The surface of the target that this binder covers is a greasy groove with a charged rim. A stretch of β-strand forms its floor, and helices and a few loops close in around it. The target is holo-[acyl-carrier-protein] synthase from Phoenicibacter congonensis, an enzyme that attaches the phosphopantetheine arm to acyl carrier protein.

Target sequence: MQEVVDQALSIHTNSEKLGLGVDVVGIEHFKTICKRTPSFTKKMFSAAEITYANKKAEPEIHLAARFAAKEAVLKALGVGFAKGVGYRDVEVKVDKSGMPRALLYNEAQKIAEKLGVTDIPISISHTKTEAVCVAIAITKASIEAKEKTKVAANEVTEQFKALRKGL

The strand residues V132, V134 and I136 offer a hydrophobic floor, with S123 and S125 on a neighboring strand. A152, A153, V156 and F160 line one helical wall, P121 sits in a loop, and K146, K148 and E130 bring charge.

The binder is a minibinder of 87 residues. Its helix 3 lies along the groove, while helix 1 reaches F160, L163, R164 and L167 near the target's C-terminal end.

Starting binder, the first working design: GPEERERAKYVELLDALEAFNEAVDAVEGSEDPDAAIRRAKREEREVKRLMRKASPETRRKVLLGLALIELKLALIVKIVEERRAAQ

A model of the two together, with the target as the first chain:
């Protein structure tokens, strides 16, 4: 947990100007929130997200991943808990290729439109104990995607430096 | 000893992450982007296979790096798909 959090904090420090968002969710912490607040799941997730997660062996891992994705997407938009933005404004769907996609609604959609954001590609990864999502906001598909690929590549390079440092 | 075996697994996982990253980087310049994407996805599956065998601590160390390489692939796939749609 601590190492992943430290890595995510490094990305947050550098990434807000670049439209990159990252979030990490502890699975056991997420389960505790769900138990303490019985309506939490219905408030935070669409019916489709709940249905998808319930098809999996460990639904809470997949819901925690969606929660991390909602946070990462909002961070990529730079909204920072803007008034009127809710977690149901972001929905994660898996397309036919198996890739997760972020869909925006309501206030989050309006903010993205004002910023000229046309898509927010995401990546979700998890273990039994943590889920992480990285998201990046792009304004024009081909041109901005190339520039944002360089942003992601720089962060990958920094991750490899950190991971190999103790070798 | 146990520590040397876990370090060896960690190094193997880092090498697999590098191979995945290199396969993703190779897509944009490829004469056959679809084949290059399939190769990158095979490397991704190999990383995930090795992660399942690794300790929880080792998996936590690499999780964010894996997510970042996967994001890079998603961006490159988007570029390839949009070039195809524009033709």
């Amino acid at each position: 947990m601590q190492e992943v959090v430290d890595q995510a904090l490094s990305i947050h420090t550098n990434s807000e100007k670049l439209g990159l968002g990252v979030d990490v969710v502890g699975i056991e912490h997420f389960k505790t929130i769900c138990k303490r607040t019985p309506s939490f799941t219905k408030k935070m997730f669409s019916a489709a997200e709940i249905t998808y997660a319930n098809k999996k062996a460990e639904p809470e891992i997949h819901l925690a991943a969606r929660f991390a994705a909602k946070e990462a997407v909002l961070k990529a938009l730079g909204v920072g808990f803007a008034k009127g933005v809710g977690y149901r404004d972001v929905e994660v769907k898996v397309d036919k290729s198996g890739m997760p996609r972020a869909l925006l609604y309501n206030e989050a959609q309006k903010i993205a439109e004002k910023l000229g954001v046309t898509d927010i590609p995401i990546s979700i990864s998890h273990t039994k104990t943590e889920a992480v999502c990285v998201a990046i906001a792009i304004t024009k598909a081909s041109i901005e995607a190339k520039e944002k690929t360089k942003v992601a590549a720089n962060e990958v390079t920094e991750q490899f430096k950190a991971l190999r440092k103790g070798l | 000893g146990p520590e040397e075996r876990e370090r060896a697994k960690y190094v193997e996982l880092l090498d697999a992450l590098e191979a995945f990253n290199e396969a993703v980087d190779a897509v944009e310049g490829s004469e056959d982007p679809d084949a290059a994407i399939r190769r990158a996805k095979r490397e991704e599956r190999e990383v995930k296979r090795l992660m399942r065998k690794a300790s929880p601590e080792t998996r936590r160390k690499v999780l964010l790096g894996l997510a970042l390489i996967e994001l890079k692939l998603a961006l490159i796939v988007k570029i390839v798909e949009e070039r195809r749609a524009a033709q």

Every structure and every outcome here is computed by a structure prediction model, and none has been checked by experiment.

Step 1 is L68A, in the middle of helix 3. Relative to the working design, the mutation is predicted to make the interaction with the target far weaker. L68 rests against V134, E155 and Q159. With A68 the model gives no reliable placement, so the new contacts can't be read. The likely reason is size: alanine leaves much less hydrophobic surface to bury. The working design stays as it was.

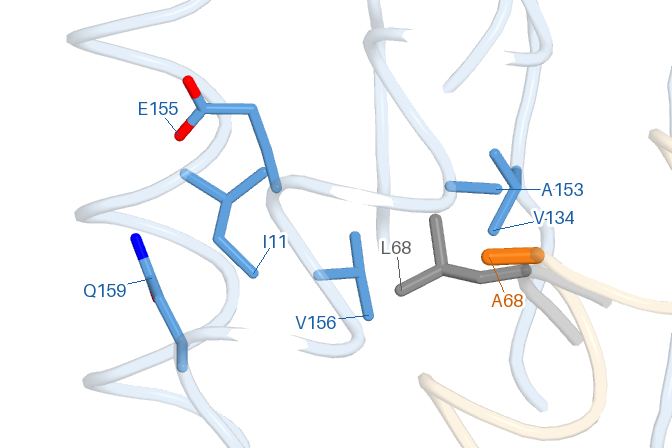
Close-up of L68A, with the old side chain in gray, the new one in orange and target residues including V134, V156 and Q159 in blue. Here and below, any dashes link polar atoms that lie close in one sampled model; the discussion ignores those that don't recur across predictions.

Step 2 is K72P, one turn further along helix 3. Status of K72P: predicted affinity greatly diminished versus the working design. K72 lies over T149, A152 and A153. P72 has no trustworthy pose, so its contacts say nothing. Proline usually disrupts the middle of a helix, which probably matters more here than the lost lysine. The mutation is dropped.

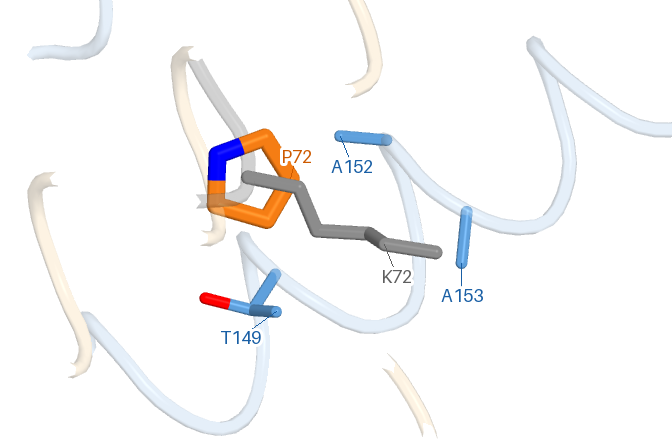
Close-up of K72P, with target residues T149, A152 and A153.

Step 3 pairs K61Y with I76S, both in helix 3. Predicted binding affinity following the two mutations turns out lower. K61 sits against E3, but Y61 moves to L163. I76 touches T149, but S76 holds no lasting contact. Lysine suits an acidic neighbor and isoleucine a contact surface, so either loss could contribute, and this step can't separate them. Neither mutation is kept.

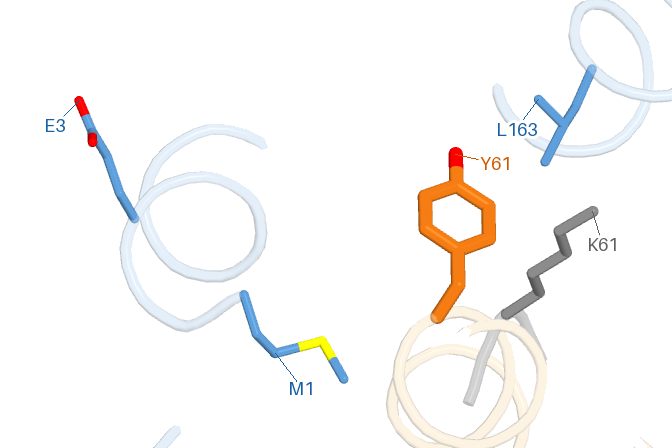
Close-up of K61Y, with target residues M1, E3 and L163.

Step 4 is L75R, in the second half of helix 3. Incorporating L75R is predicted to reduce affinity. L75 nestles among P121, I136, A145, K148 and T149, whereas R75 reaches only I138. A charged side chain probably fits poorly in a pocket that leucine fills with hydrophobic surface. The working design keeps L75.

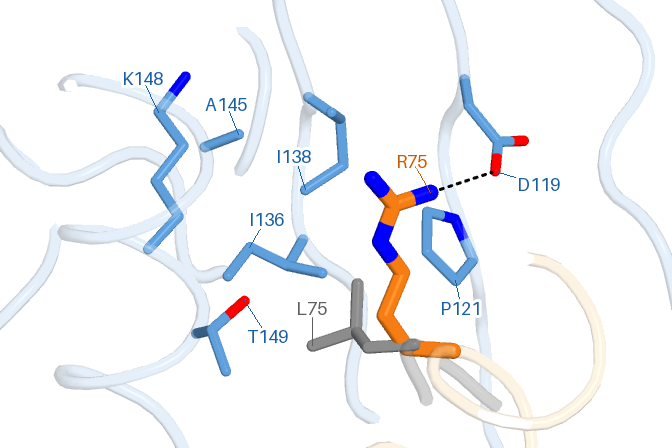
Close-up of L75R, with target residues including P121, I136, I138, A145 and T149.

Step 5 is L63M, near the start of helix 3's contact face. In the L63M variant, recognition of the target is predicted to be improved over the working design. L63 already covers S125, H126, T127, E130 and V132. M63 keeps all five and adds V4 and A131. Methionine's longer, flexible side chain plausibly explains the wider reach. The gain comes even though E70 loses its hydrogen bond to S125 and E82 its bond to the backbone of S142. L63M enters the working design.

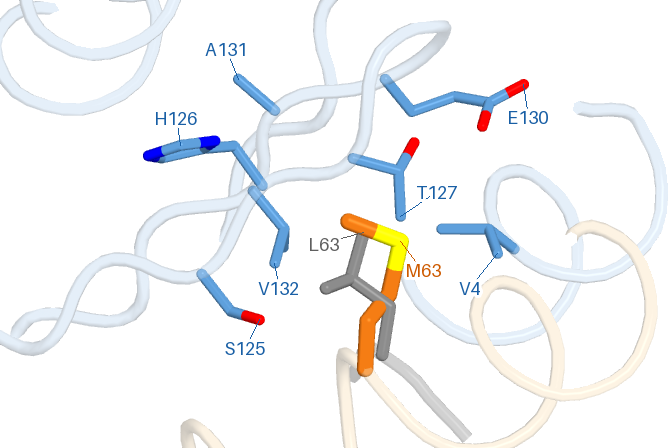
Close-up of L63M, with target residues including V4, H126, E130, A131 and V132.

Step 6 is R60A, in helix 3 beside the position just changed. Once the R60A variant is considered, binding to the target is expected to decrease relative to the working design. R60 lies against E130, while A60 comes only marginally near V4 and E130. Arginine's positive charge suits acidic E130, and alanine offers neither that charge nor the length. R60 remains.

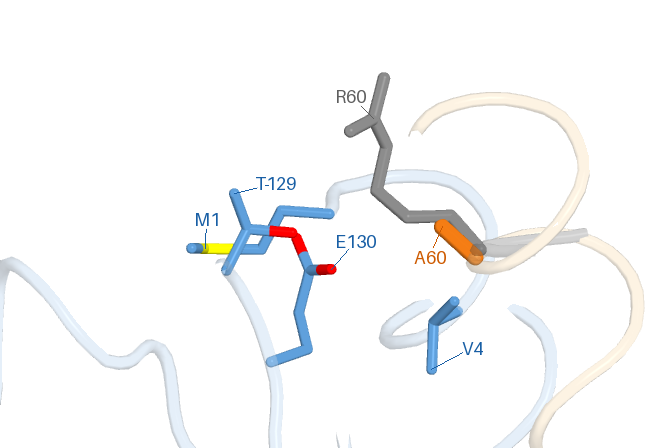
Close-up of R60A, with target residues M1, V4, T129 and E130.

Step 7 is L71Y, at the center of helix 3's buried face. Relative to the working design, L71Y is predicted to make the interaction with the target weaker. L71 fits among P121, I122, V134 and I136. Y71 keeps only I136 of these, turning to L18, L20, K148 and A152, and its side chain hydrogen-bonds to the backbone of L18. The larger ring probably doesn't fit leucine's space, and the new bond doesn't make up for it. L71 stays.

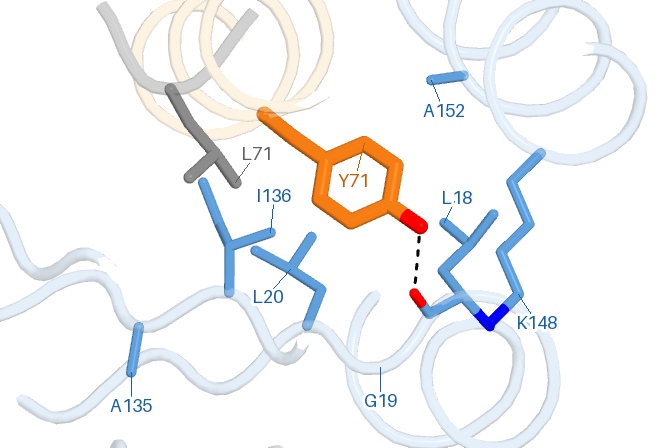
Close-up of L71Y, with target residues including L18, L20, I136, K148 and A152.

Step 8 is I69A, on the side of helix 3 that faces the helical wall. Status of I69A: predicted affinity diminished versus the working design. I69 spans V156 and F160. A69 keeps only a faint touch on V156, and nearby V62 also loses L163. Alanine is probably too small to fill the gap. The mutation is not carried forward.

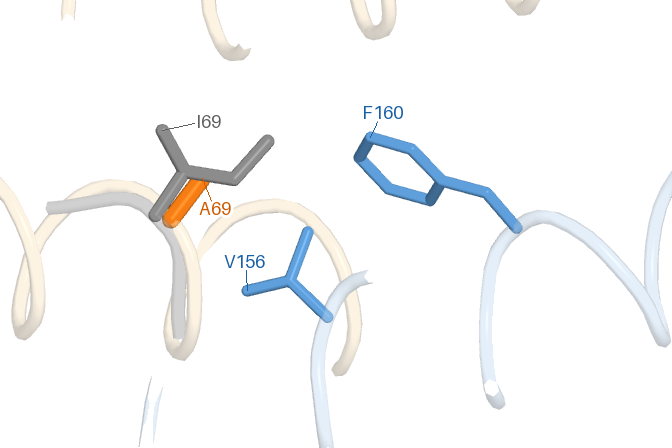
Close-up of I69A, with target residues V156 and F160.

Step 9 is A67G, where helix 3 runs close to the target strands. Predicted binding affinity following A67G turns out much lower. The backbone of A67 hydrogen-bonds to S123, and its methyl group rests on V134. With G67 the bond is gone and only slight contact with either residue remains. Glycine loosens helices and has no side chain, which may explain both losses. A67 is retained.

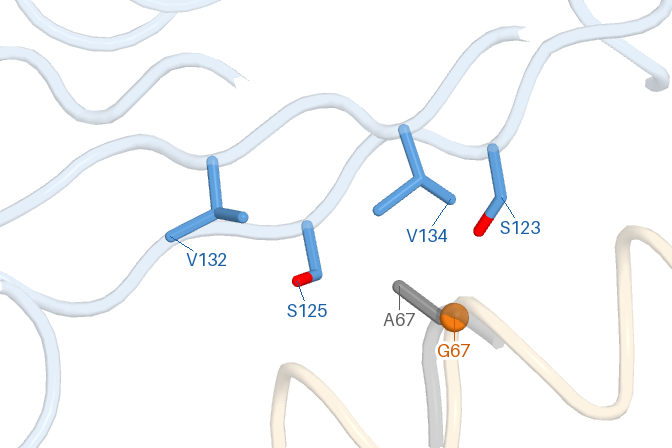
Close-up of A67G, with target residues S123, S125, V132 and V134.

Step 10 is A74I, further along helix 3 at the edge of the groove. Incorporating A74I is predicted to boost affinity. A74 has only a marginal contact with P121, while I74 sits firmly against P121 and M99. The larger hydrophobic side chain likely buries surface that alanine leaves open. The working design now carries A74I alongside L63M.

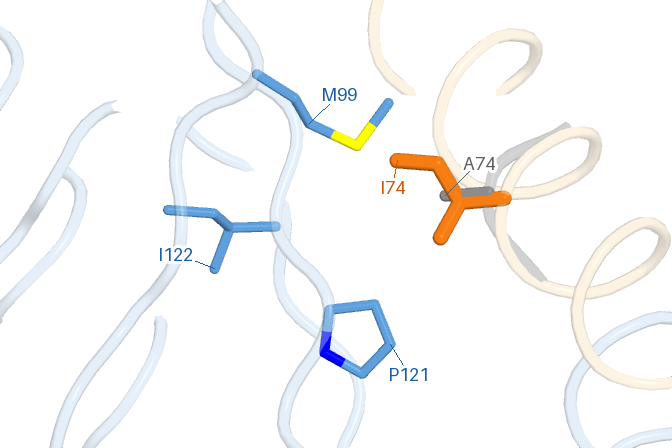
Close-up of A74I, with target residues M99, P121 and I122.

Step 11 pairs R59Q with E70R, both in helix 3. In the double variant, recognition of the target is predicted to be improved over the working design. R59 only grazes T127, and Q59 settles against it. E70 hydrogen-bonds to S123, whereas the side chain of R70 bonds to the backbone of I124. Both replacements are polar residues able to serve a polar edge, but the pair is tested only together, so neither gets the credit. Both join the working design.

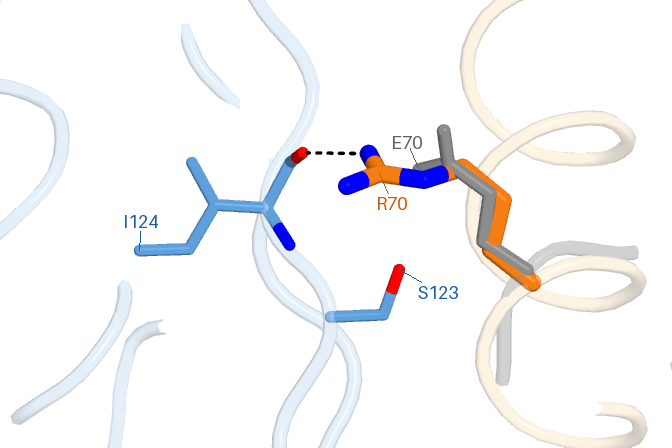
Close-up of E70R, with target residues S123 and I124.

Step 12 is L71N, a return to the buried center of helix 3. Once the L71N variant is considered, binding to the target is expected to decrease sharply relative to the working design. L71 now touches P121, I122, S123, V134, I136 and T149. N71 keeps its packing only against V134, though its side chain hydrogen-bonds to the backbone of P121 and V134. A polar amide is probably a poor substitute for leucine in so hydrophobic a spot. L71 stays again.

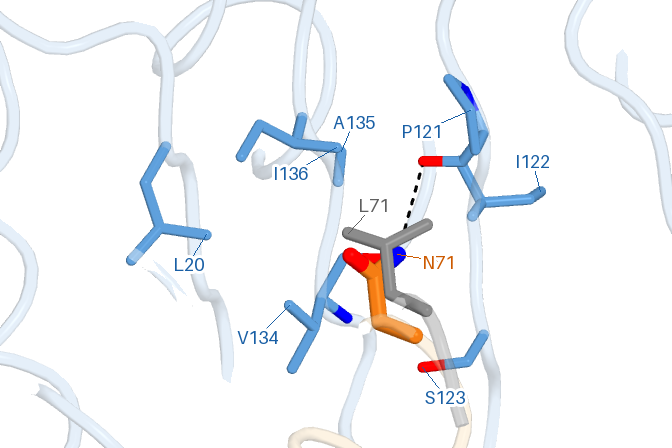
Close-up of L71N, with target residues including P121, I122, V134 and I136.

Step 13 pairs V11Y in helix 1 with M63W in helix 3. Relative to the working design, the two mutations are predicted to make the interaction with the target far weaker. V11 leans on L167, and Y11 has only passing contact with L167 and R164. W63 keeps most of M63's neighbors, exchanging V4 for V24. Both new side chains are bulky aromatics that may crowd their sites, but the contacts don't show which does the harm. The working design is unchanged.

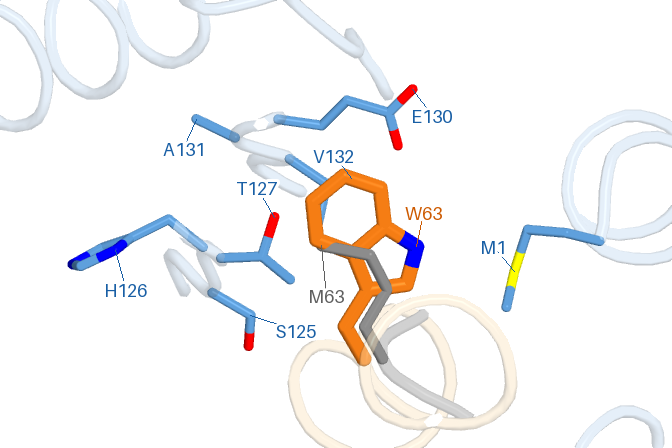
Close-up of M63W, with target residues including S125, H126, T127, E130 and V132.

Step 14 is L75I, at the pocket tried earlier with arginine. Status of L75I: predicted affinity diminished versus the working design. L75 meets P121, I136, A145, K146 and T149. I75 keeps I136, A145 and T149 and gains K148, but loses P121 and K146. Isoleucine is as hydrophobic as leucine, so the difference probably lies in its shape, branched closer to the backbone. L75 is kept.

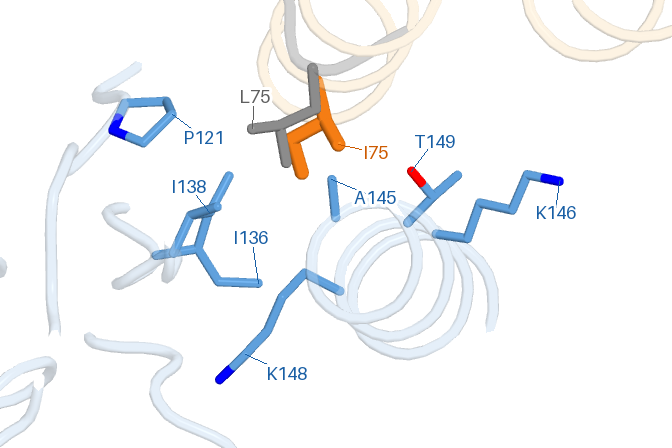
Close-up of L75I, with target residues including P121, I136, A145, K146 and T149.

Step 15 is I79L, toward the end of helix 3. Predicted binding affinity following I79L turns out lower. I79 contacts S142, I143 and K146, while L79 lands on T149 and K150. The whole binder shifts on the target, and R7 and Y10 in helix 1 both lose L167. Leucine's different branching may favor another seat, though with the pose moving, the cause can't be pinned to this side chain's own contacts. I79 remains.

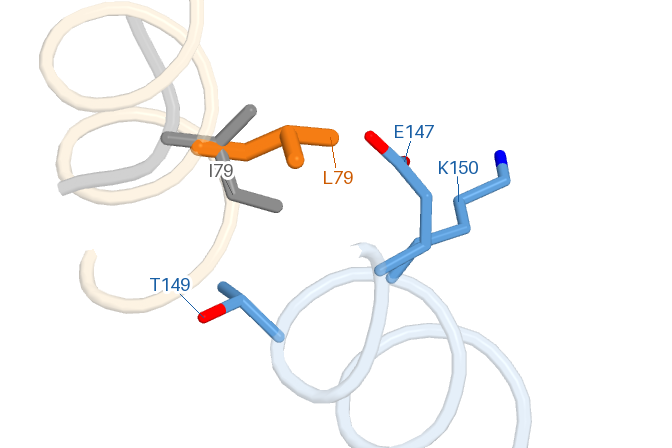
Close-up of I79L, with the old binder laid onto the new pose and target residues E147, T149 and K150.

Step 16 is L14F, in helix 1. Incorporating L14F is not predicted to alter affinity by any clear margin. L14 touches F160, L163 and R164, and F14 holds the first two but lets go of R164. Phenylalanine is also hydrophobic, which probably lets it stand in for leucine here. With no gain to carry forward, L14 stays.

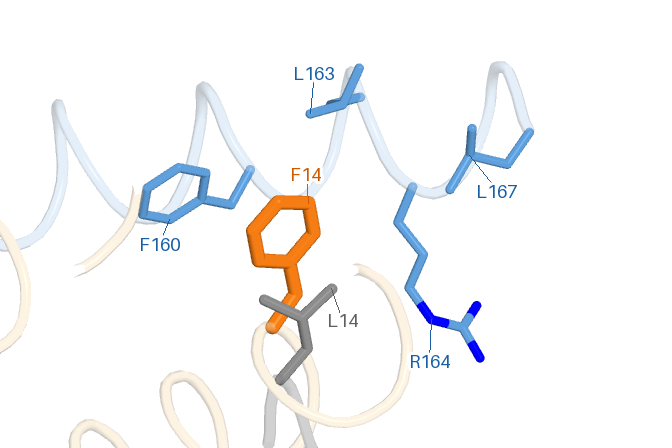
Close-up of L14F, with target residues F160, L163, R164 and L167.

Step 17 pairs R60A with L68S, both in helix 3. In the double variant, recognition of the target is predicted to be far poorer than in the working design. R60 touches V4 and E130 and hydrogen-bonds to T129, and A60 retains only weak proximity. L68 now covers V134, A152, A153 and V156, while S68 just brushes V134 and V156. R60A alone is already predicted to hurt, and small, polar serine probably adds to the loss, although L68S is never seen alone. Neither is adopted.

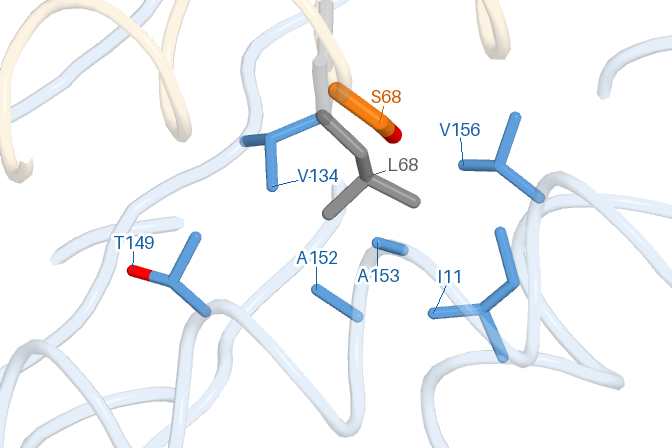
Close-up of L68S, with target residues including V134, A152, A153 and V156.

Step 18 is L75M, again at the P121 pocket. Once the L75M variant is considered, binding to the target is expected to decrease relative to the working design. M75 keeps I136 and T149 and picks up K148, but gives up P121, A145 and K146. Methionine is hydrophobic too, so its longer, unbranched shape is the likelier problem. L75 holds its place.

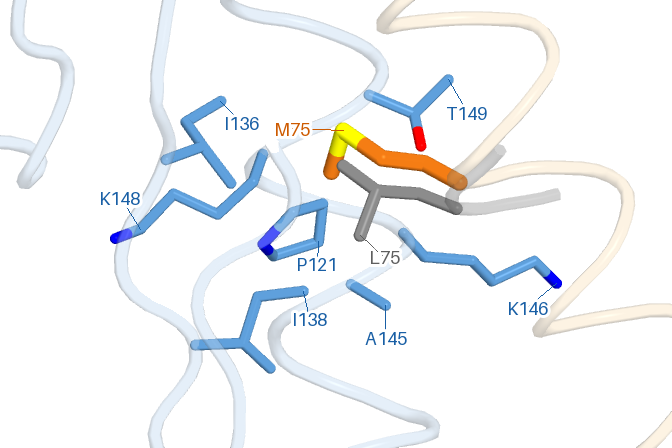
Close-up of L75M, with target residues including P121, I136, A145, K146 and T149.

The best design overall is therefore the one reached at step 11, carrying L63M, A74I, R59Q and E70R. It is predicted to bind far better than the starting binder, with a confidently modelled interface.

Final binder: GPEERERAKYVELLDALEAFNEAVDAVEGSEDPDAAIRRAKREEREVKRLMRKASPETQRKVMLGLALIRLKLILIVKIVEERRAAQ

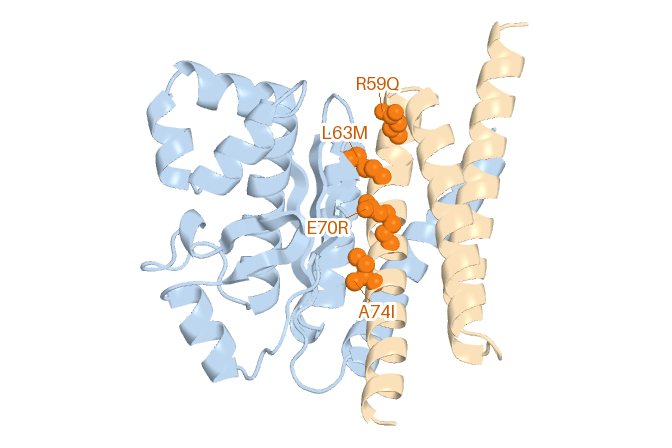
The whole final complex, with the target in pale blue, the binder in pale orange and the side chains that differ from the start as orange spheres.

What this target wants, as far as the predictions favor anything, is a helix that fills its groove with closely fitted hydrophobic side chains. Positions 68, 71 and 75 carry the center. Leucine is favored at 71 over tyrosine or asparagine, and at 75 over arginine, isoleucine or methionine. All three substitutes at 75 lose P121, so hydrophobicity alone doesn't seem to be enough there. At 68, alanine fares far worse, and serine does too, though only alongside R60A. Position 69 favors isoleucine over alanine, and 79 favors isoleucine over leucine.

Position 67 favors a small residue that still has a side chain: alanine, not glycine. At the edges, methionine at 63 and isoleucine at 74 reach surface that the starting residues leave uncovered. Tryptophan at 63 looks risky, but it is tried only with V11Y. Arginine at 60 suits the acidic E130. Glutamine at 59 and arginine at 70 are favored as a pair, with their separate shares unknown. In helix 1, position 14 accepts leucine or phenylalanine against F160 and L163.

The things to avoid are proline within helix 3, side chains cut down where they fill the groove, and polar or charged groups in its hydrophobic center. A new hydrogen bond there doesn't rescue either variant at 71.